The surface this binder covers is a cleft in the GH16 domain of beta-glucanase from Acetivibrio thermocellus. Strands bearing aromatic and acidic side chains line it, and loops rich in asparagine, serine and proline border it.

The target sequence is: EAATVVNTPFVAVFSNFDSSQWEKADWANGSVFNCVWKPSQVTFSNGKMILTLDREYGGSYPYKSGEYRSKSFFGYGYYEVRMKAAKNVGIVSSFFTYTGPSDNNPWDEIDIEFLGKDTTKAQFNWYKNEVGGNEYLHNLGFDASQDFHTYGFEWRPDYIDFYVDGKKVYRGTRNIPVTPGKIMMNLWPGKGVDEWLGRYDGRTPLQAEYEYVKYYPNGVP

The starting design, a 66-residue minibinder, is: MRFYQETGEPPRIVEVDGKKYRGTVVQDYPQLLARVLLPSPDPDYDLYYWLNLDTGKSFETLVPKR

A model of the two together, with the target as the first chain:
């Protein structure tokens, strides 16, 4: 259980696919995710991990995209990603932690999500024991799709502090998750969530790009 | 956003402390599980017993009612 939880600094610079530490999803989540995850859609080029949303022909879903997931679990600490979100109505680019029944855990999750309909904002959220409803839509002051920026959160027993470009911008204090989860990043088109995301118009290819993920158990360095 | 979902498959019989229950089959990729609603110690919460059908491990969650 706790034997796979990282308790030292963890740095992943995305120069290549490190299969010792990461895996590429190869399944379909269903529900609001109108795509199949395919390993082909997680690629590495020029110091960046690239998640590509494309048309999928001949399958159960009209689109394919990527999800990249840590093998290890991470608990309290500071998490940081440097990324450039995808811009288009009806899609989400993400950086999050997740654990759930597949890990023999209750569903605990912490999210930074970029809604492609308006990439001048980032949505923060979290779930403890499958109870969510903590959405906060933060005005960035820039367009997350135009350049790389850093985003992160410091997760402690009584709060989550969200950061943009090294500055704390929001603190959540209600119903804070307790269960270590895996670090994940994905890009996906929505289905049945037009009020949230807008209606996805079918434009492909779309790409979200990630330069690194860092984790510091002892807090913001 | 990531979450598990019920599969729509027929219930699976799950034994908990010598008693048999009908478990809802749930998919949380890459694992498949059965979730059983047990009598709850707190009327404001539902008590679930989870059996991971791929590993045989089990655990419980106590979830606030909606």
């Amino acid at each position: 259980e706790a034997a796979t939880v990282v308790n030292t600094p963890f740095v992943a610079v995305f120069s290549n696919f490190d299969s010792s530490q990461w895996e590429k999803a190869d399944w379909a989540n269903g529900s609001v995710f109108n795509c199949v995850w395919k390993p082909s859609q997680v690629t590495f080029s020029n110091g960046k991990m690239i998640l590509t949303l494309d048309r999928e022909y001949g399958g159960s879903y009209p689109y394919k995209s990527g999800e990249y997931r840590s093998k290890s679990f991470f608990g309290y600490g500071y998490y940081e990603v440097r990324m450039k979100a995808a811009k288009n109505v009806g899609i989400v680019s993400s950086f999050f932690t997740y654990t759930g029944p597949s890990d023999n855990n209750p569903w605990d999750e912490i999210d930074i999500e970029f809604l492609g309909k308006d990439t001048t904002k980032a949505q923060f959220n979290w779930y403890k024991n499958e109870v969510g409803g903590n959405e906060y839509l933060h005005n960035l002051g820039f367009d997350a799709s135009q350049d790389f920026h850093t985003y992160g959160f410091e997760w402690r027993p009584d709060y989550i502090d969200f950061y943009v470009d090294g500055k704390k911008v929001y603190r959540g204090t209600r119903n804070i998750p307790v269960t270590p989860g895996k670090i994940m990043m994905n890009l996906w088109p929505g289905k049945g969530v037009d009020e949230w995301l807008g209606r996805y118009d079918g434009r492909t290819p779309l790409q979200a790009e990630y330069e690194y993920v860092k984790y510091y158990p002892n807090g913001v360095p | 956003m990531r979450f598990y979902q019920e599969t729509g498959e027929p219930p699976r019989i799950v034994e908990v402390d010598g008693k048999k229950y009908r478990g809802t089959v749930v998919q949380d990729y890459p694992q498949l599980l059965a979730r059983v609603l047990l009598p709850s110690p707190d009327p404001d919460y539902d008590l679930y017993y989870w059996l991971n059908l791929d590993t045989g491990k089990s655990f419980e969650t106590l979830v606030p009612k909606r």

All structures and binding outcomes here are computed rather than measured, so they may be mistaken. Each step makes one edit to the baseline, the best design so far, and is judged against it.

If P30D is made in a binder loop, would you predict a stronger or weaker binder?

Result: Much stronger, by prediction. Proline only grazes the target's R69 and S102, whereas aspartate rests against its W27. Next door, binder Y29 gains contact with target R69 and M184, and binder R2 no longer sits near the like charge of R69. The gain may come from a loop that settles better into the site. P30D is carried forward.

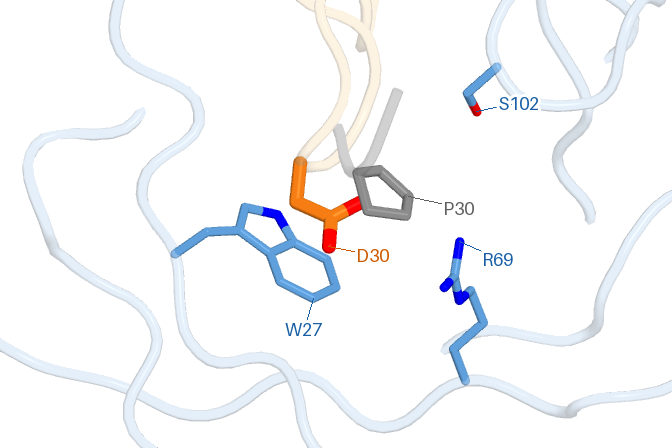
P30D is shown with the old side chain in gray, the new one in orange, and target W27, R69 and S102 in blue. Here and below, any dashes link polar atoms that lie close in one sampled model; only those that persist from model to model count as bonds in the text.

Could P64Y, in the binder's fifth strand, boost predicted affinity for the target?

Result: No, binding is expected to stay about level. Proline lies against target V131, and the larger tyrosine only brushes it. The ring finds no new partner, which suggests that its bulk has little to offer here. The baseline keeps P64.

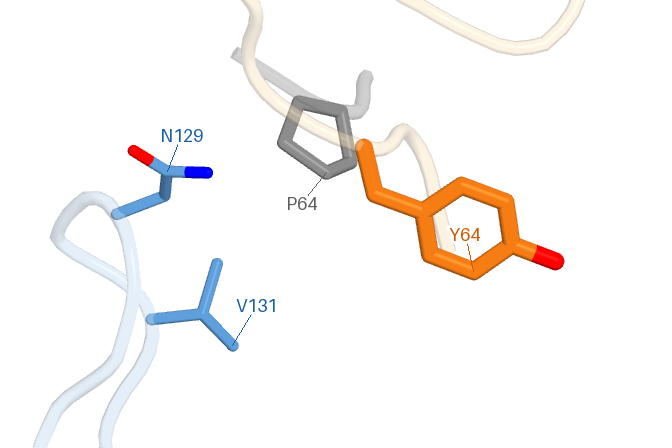
P64Y is shown near target N129 and V131.

What is the predicted effect of the loop edit D30A on binding?

Result: Negative, and strongly so. Alanine touches target W27 just as aspartate does, so that contact does not explain the loss. Since aspartate outperforms both proline and alanine, its charge or its influence on loop shape probably matters, beyond the mere removal of proline. D30 stays.

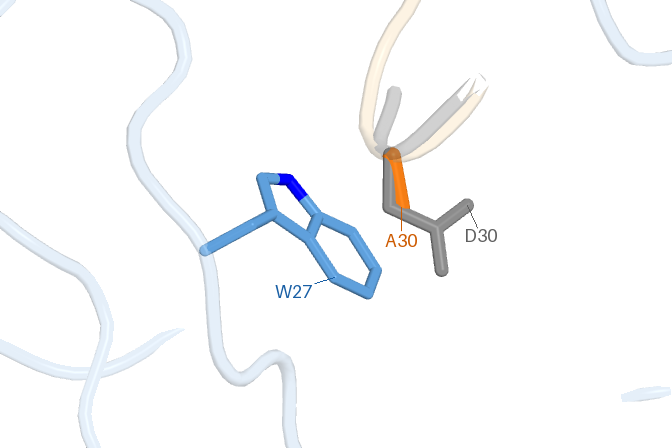
D30A is shown beside target W27.

With L62S in the fifth strand, would you expect a stronger or weaker binder?

Result: Neither; predicted binding is comparable to before. Both leucine and serine hydrogen-bond to target N129 through their backbone. A main-chain bond needs no particular side chain, which may be why a small polar residue serves as well as a hydrophobic one. The baseline keeps L62.

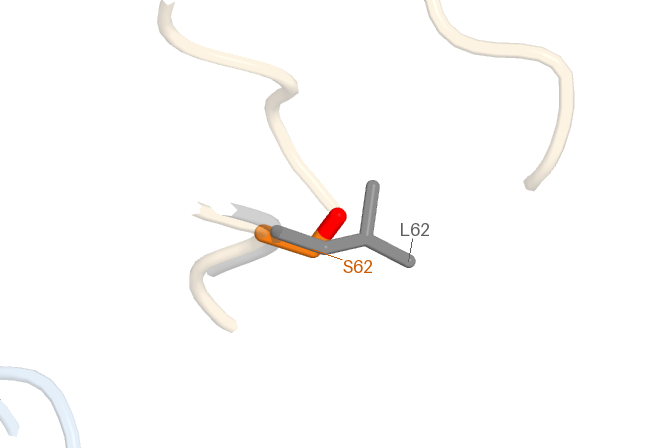
L62S is shown with no target residue close enough to be drawn.

Could the loop edit Y29D improve modelled binding?

Result: No, it is predicted to reduce binding. Tyrosine lies against the target's W27, R69 and M184. Aspartate keeps W27, forms a salt bridge with R69 and hydrogen-bonds to target S102, but it loses M184 and brings its negative charge near target E67 and D103. Repulsion and lost packing plausibly outweigh the new polar bonds. Y29 stays.

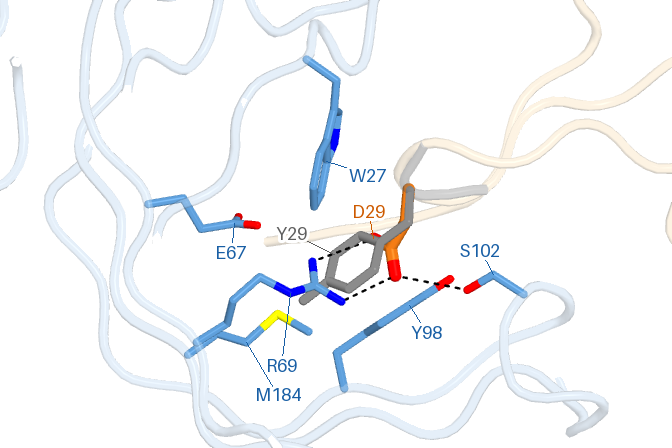
Y29D is shown among target W27, E67, R69, Y98, S102 and M184.

What does L33F in the third strand do to predicted binding?

Result: Positive, though slightly. Leucine touches target P101, and phenylalanine reaches both P101 and S102. Aromatic rings often sit well against proline, so broader coverage of this target loop may explain the small gain. Elsewhere, binder F3 acquires a backbone hydrogen bond to target E109. L33F joins P30D in the baseline.

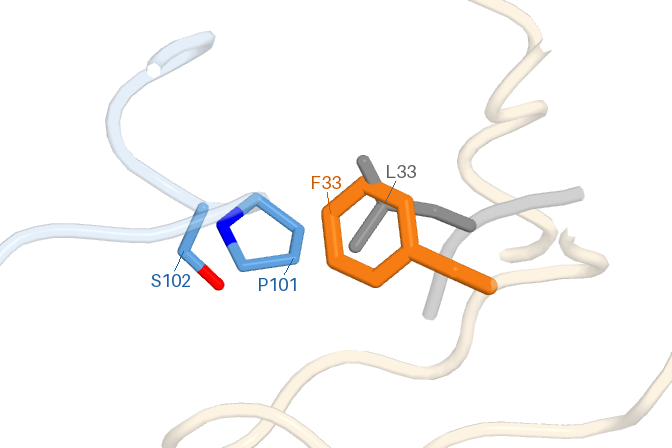
L33F is shown with target P101 and S102.

If F3H is made in the binder's N-terminal loop, is the predicted binding stronger or weaker?

Result: Far weaker in the prediction. In the current baseline, F3 contacts target N29, E67, F96, Y98 and M184, much of the patch that binder R2 occupies in the starting design. Its backbone also hydrogen-bonds to target N29 and E109. Histidine retains only the F96 and Y98 contacts, suggesting that a smaller, more polar ring fills this largely hydrophobic pocket poorly. F3 stays.

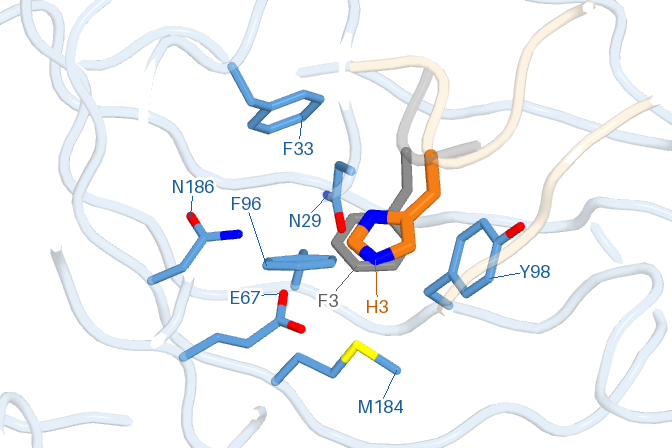
F3H is shown among target N29, F33, E67, F96, Y98, M184 and N186.

Could Y29M raise the binder's computed affinity?

Result: No, binding is expected to fall. Tyrosine now touches target W27, R69, Y98, S102 and M184. Methionine keeps all but R69 and adds a backbone hydrogen bond to W27, while the bond from binder Q31 to target S102 disappears. A flexible chain can reach much the same neighbours, but it probably fits them less well than tyrosine's flat, rigid ring. The baseline is unchanged.

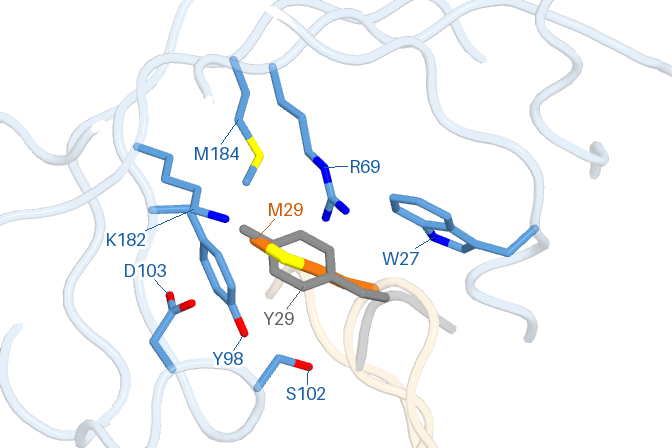
Y29M is shown with target W27, R69, Y98, S102 and M184.

How would you sum up the predicted effect of Q5R, in the N-terminal loop?

Result: Negative. Glutamine lies along the target's N29, G30, S31 and F33 and hydrogen-bonds to S31. Arginine trades that bond for one to the backbone of N29 and stays packed only against G30 and S31. This uncharged stretch of the target offers no salt bridge, and it seems to suit the shorter, neutral amide. Q5 stays.

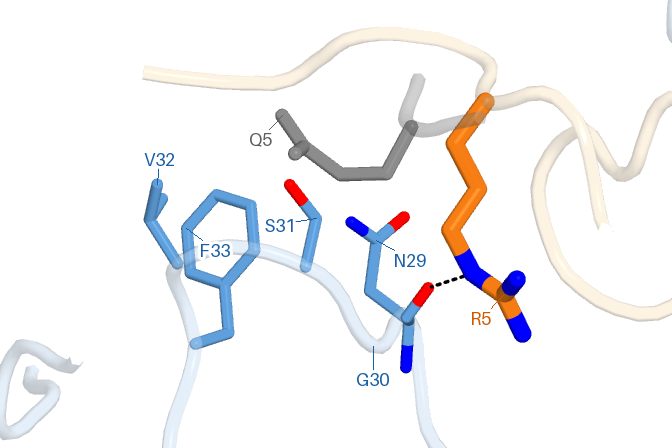
Q5R is shown along target N29, G30, S31, V32 and F33.

Would you expect Q31E, in the third strand, to give a stronger or weaker binder?

Result: Much weaker, as modelled. Glutamine and glutamate both hydrogen-bond to target S102, so the direct contact does not account for the drop. One possibility is that another negative charge is unwelcome beside binder D28 and D30, facing a target loop that carries D103. Farther away, binder M1 loses touch with target V32 and W196. The edit is dropped.

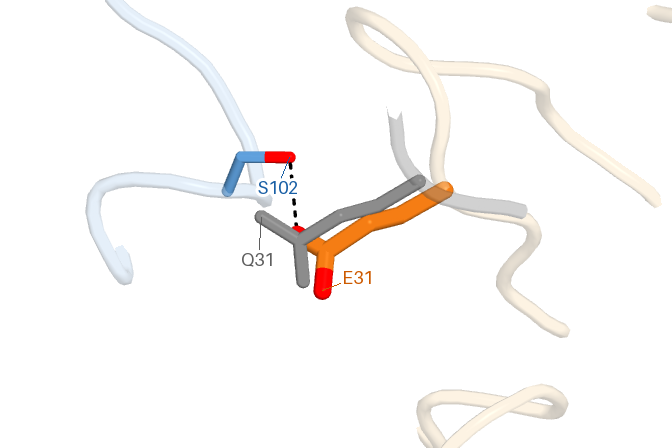
Q31E is shown beside target S102.

Could R2W, near the binder's N-terminus, boost predicted binding?

Result: No, predicted binding falls sharply. Arginine rests on target W107, and tryptophan touches both W107 and S31. Its neighbour, binder M1, gains contact with target F96 but loses V32 and W188, and its backbone bond switches from target E113 to E109. The bulky ring may unsettle the terminus, costing more than its extra contact is worth. R2 stays.

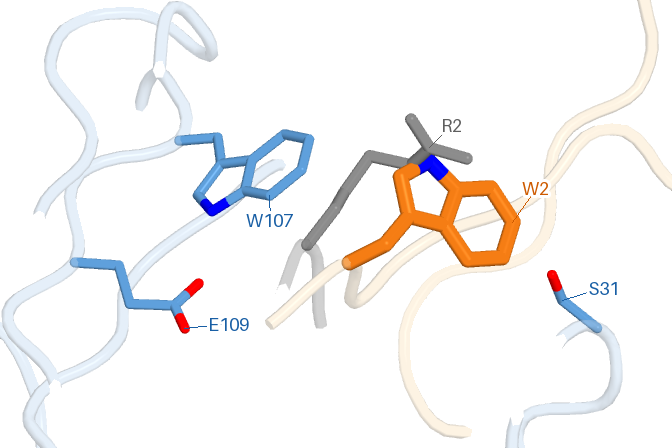
R2W is shown with target S31, W107 and E109.

What is the expected effect of Q5G on binding?

Result: Negative, by a wide margin. Glycine makes no lasting contact with the target, giving up glutamine's hydrogen bond to target S31 and its packing along that loop. It may also make the binder's terminus more flexible and harder to hold in place. Together with the milder loss from arginine, this suggests that glutamine's fit matters. The baseline keeps Q5.

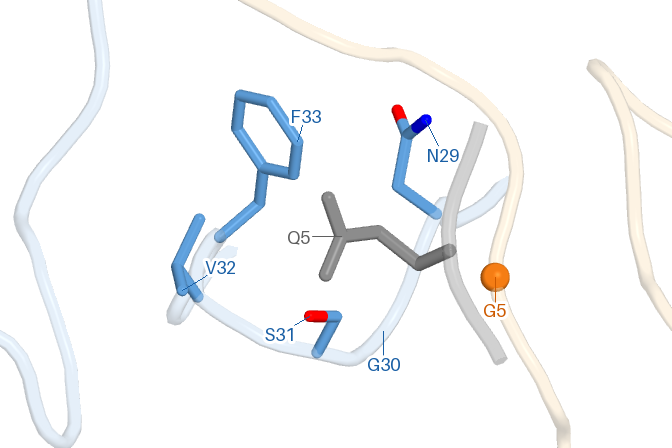
Q5G is shown near target N29, G30, S31, V32 and F33.

If Y29W is made, would you predict a stronger or weaker binder?

Result: Far weaker, by prediction. Tryptophan keeps tyrosine's contacts with target W27, R69 and M184, but exchanges Y98 and S102 for A25 and E67. Binder M1 loses its backbone bonds to target D111 and E113, and takes over the one from binder F3 to target E109. The larger ring may crowd the site and displace the N-terminal loop. Y29 stays.

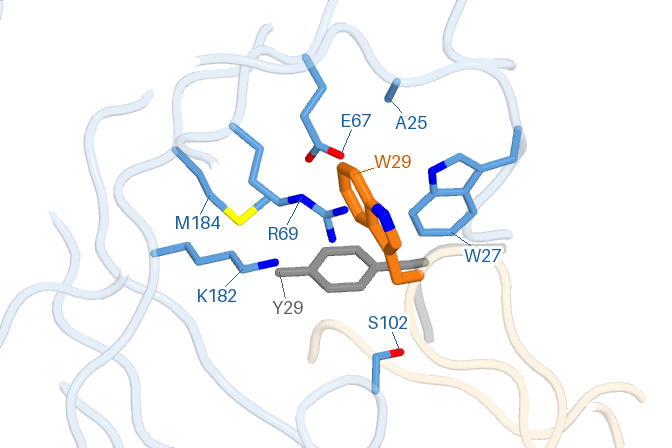
Y29W is shown among target A25, W27, E67, R69, S102 and M184.

Could T61R, in the fifth strand, strengthen modelled binding?

Result: No, it probably reduces predicted binding. Both side chains lie against target P106, and arginine finds no charged partner on the target. Elsewhere, binder R35 gains a salt bridge with target E130, while binder Y4 loses its packing against E130 and binder F59 loses target N104. These mixed changes give no clear explanation. T61 stays.

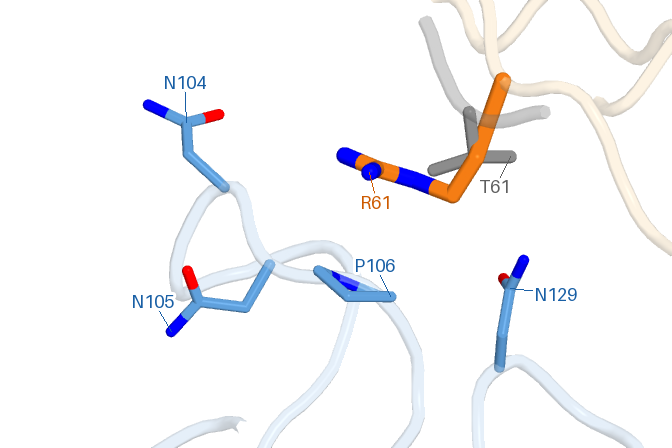
T61R is shown near target N104, N105, P106 and N129.

What is the predicted effect on binding of Y4F, in the N-terminal loop?

Result: Negative, and the loss is large. Tyrosine rests against target W107 and E130 and hydrogen-bonds to E130. Phenylalanine touches both and adds target P101, but it lacks the hydroxyl and the bond disappears. Binder M1 also loses its backbone bonds to target D111 and E113, suggesting that the hydroxyl helps position the whole terminus. Y4 stays.

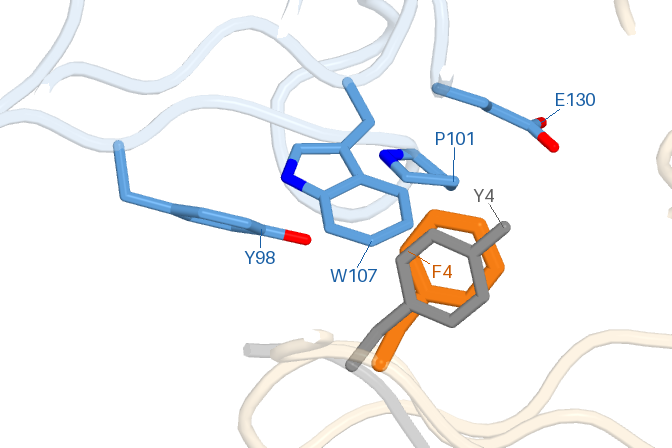
Y4F is shown with target Y98, P101, W107 and E130.

With Q31H in the third strand, would you expect a stronger or weaker binder?

Result: Stronger, as modelled. Glutamine hydrogen-bonds to target S102, whereas histidine only grazes it, so the contacts do not explain the gain. Since glutamate keeps that bond and fares far worse, charge or local shape may matter more here than the bond does. Q31H is carried forward.

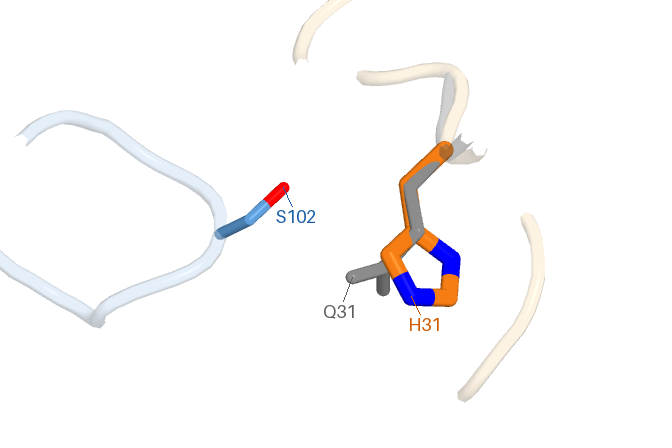
Q31H is shown beside target S102.

The best design overall combines P30D, Q31H and L33F. It is predicted to bind far better than the starting design, and its interface is modelled with confidence.

Its sequence is: MRFYQETGEPPRIVEVDGKKYRGTVVQDYDHLFARVLLPSPDPDYDLYYWLNLDTGKSFETLVPKR

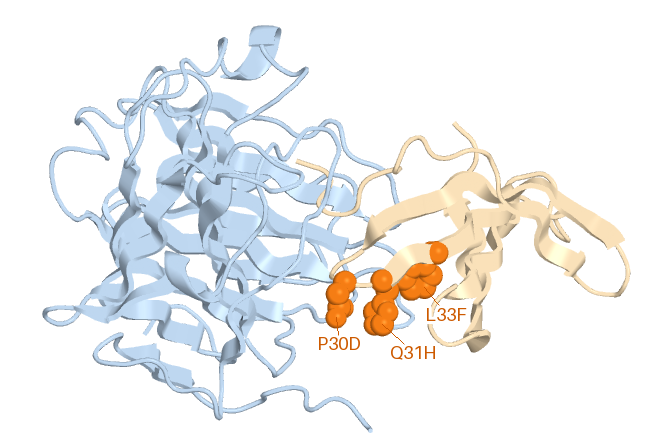
The final complex is shown with the target in pale blue, the binder in pale orange, and the side chains changed by P30D, Q31H and L33F as orange spheres.

Against this target, the predictions favor a binder whose N-terminal loop fits closely into the cleft. Binder M1 lies against hydrophobic residues while its backbone bonds to target D111 and E113. Position 2 prefers arginine to tryptophan beside target W107, and position 3 prefers a nonpolar ring against target F96, Y98 and M184. Position 4 benefits from a tyrosine that bonds to target E130, and position 5 from a neutral amide that reaches target S31.

A second patch centres on binder D28, which bonds to target Y98 and S102 but is never varied, and binder Y29, whose ring appears well sized for its site. Nearby, the predictions favor aspartate at position 30, histidine at 31 and, slightly, phenylalanine at 33 over target P101. Positions 62 and 64 tolerate the edits tried. The predictions argue against tryptophan at 2 or 29, a flexible methionine at 29, acidic residues at 29 or 31, glycine or arginine at 5, and probably arginine at 61.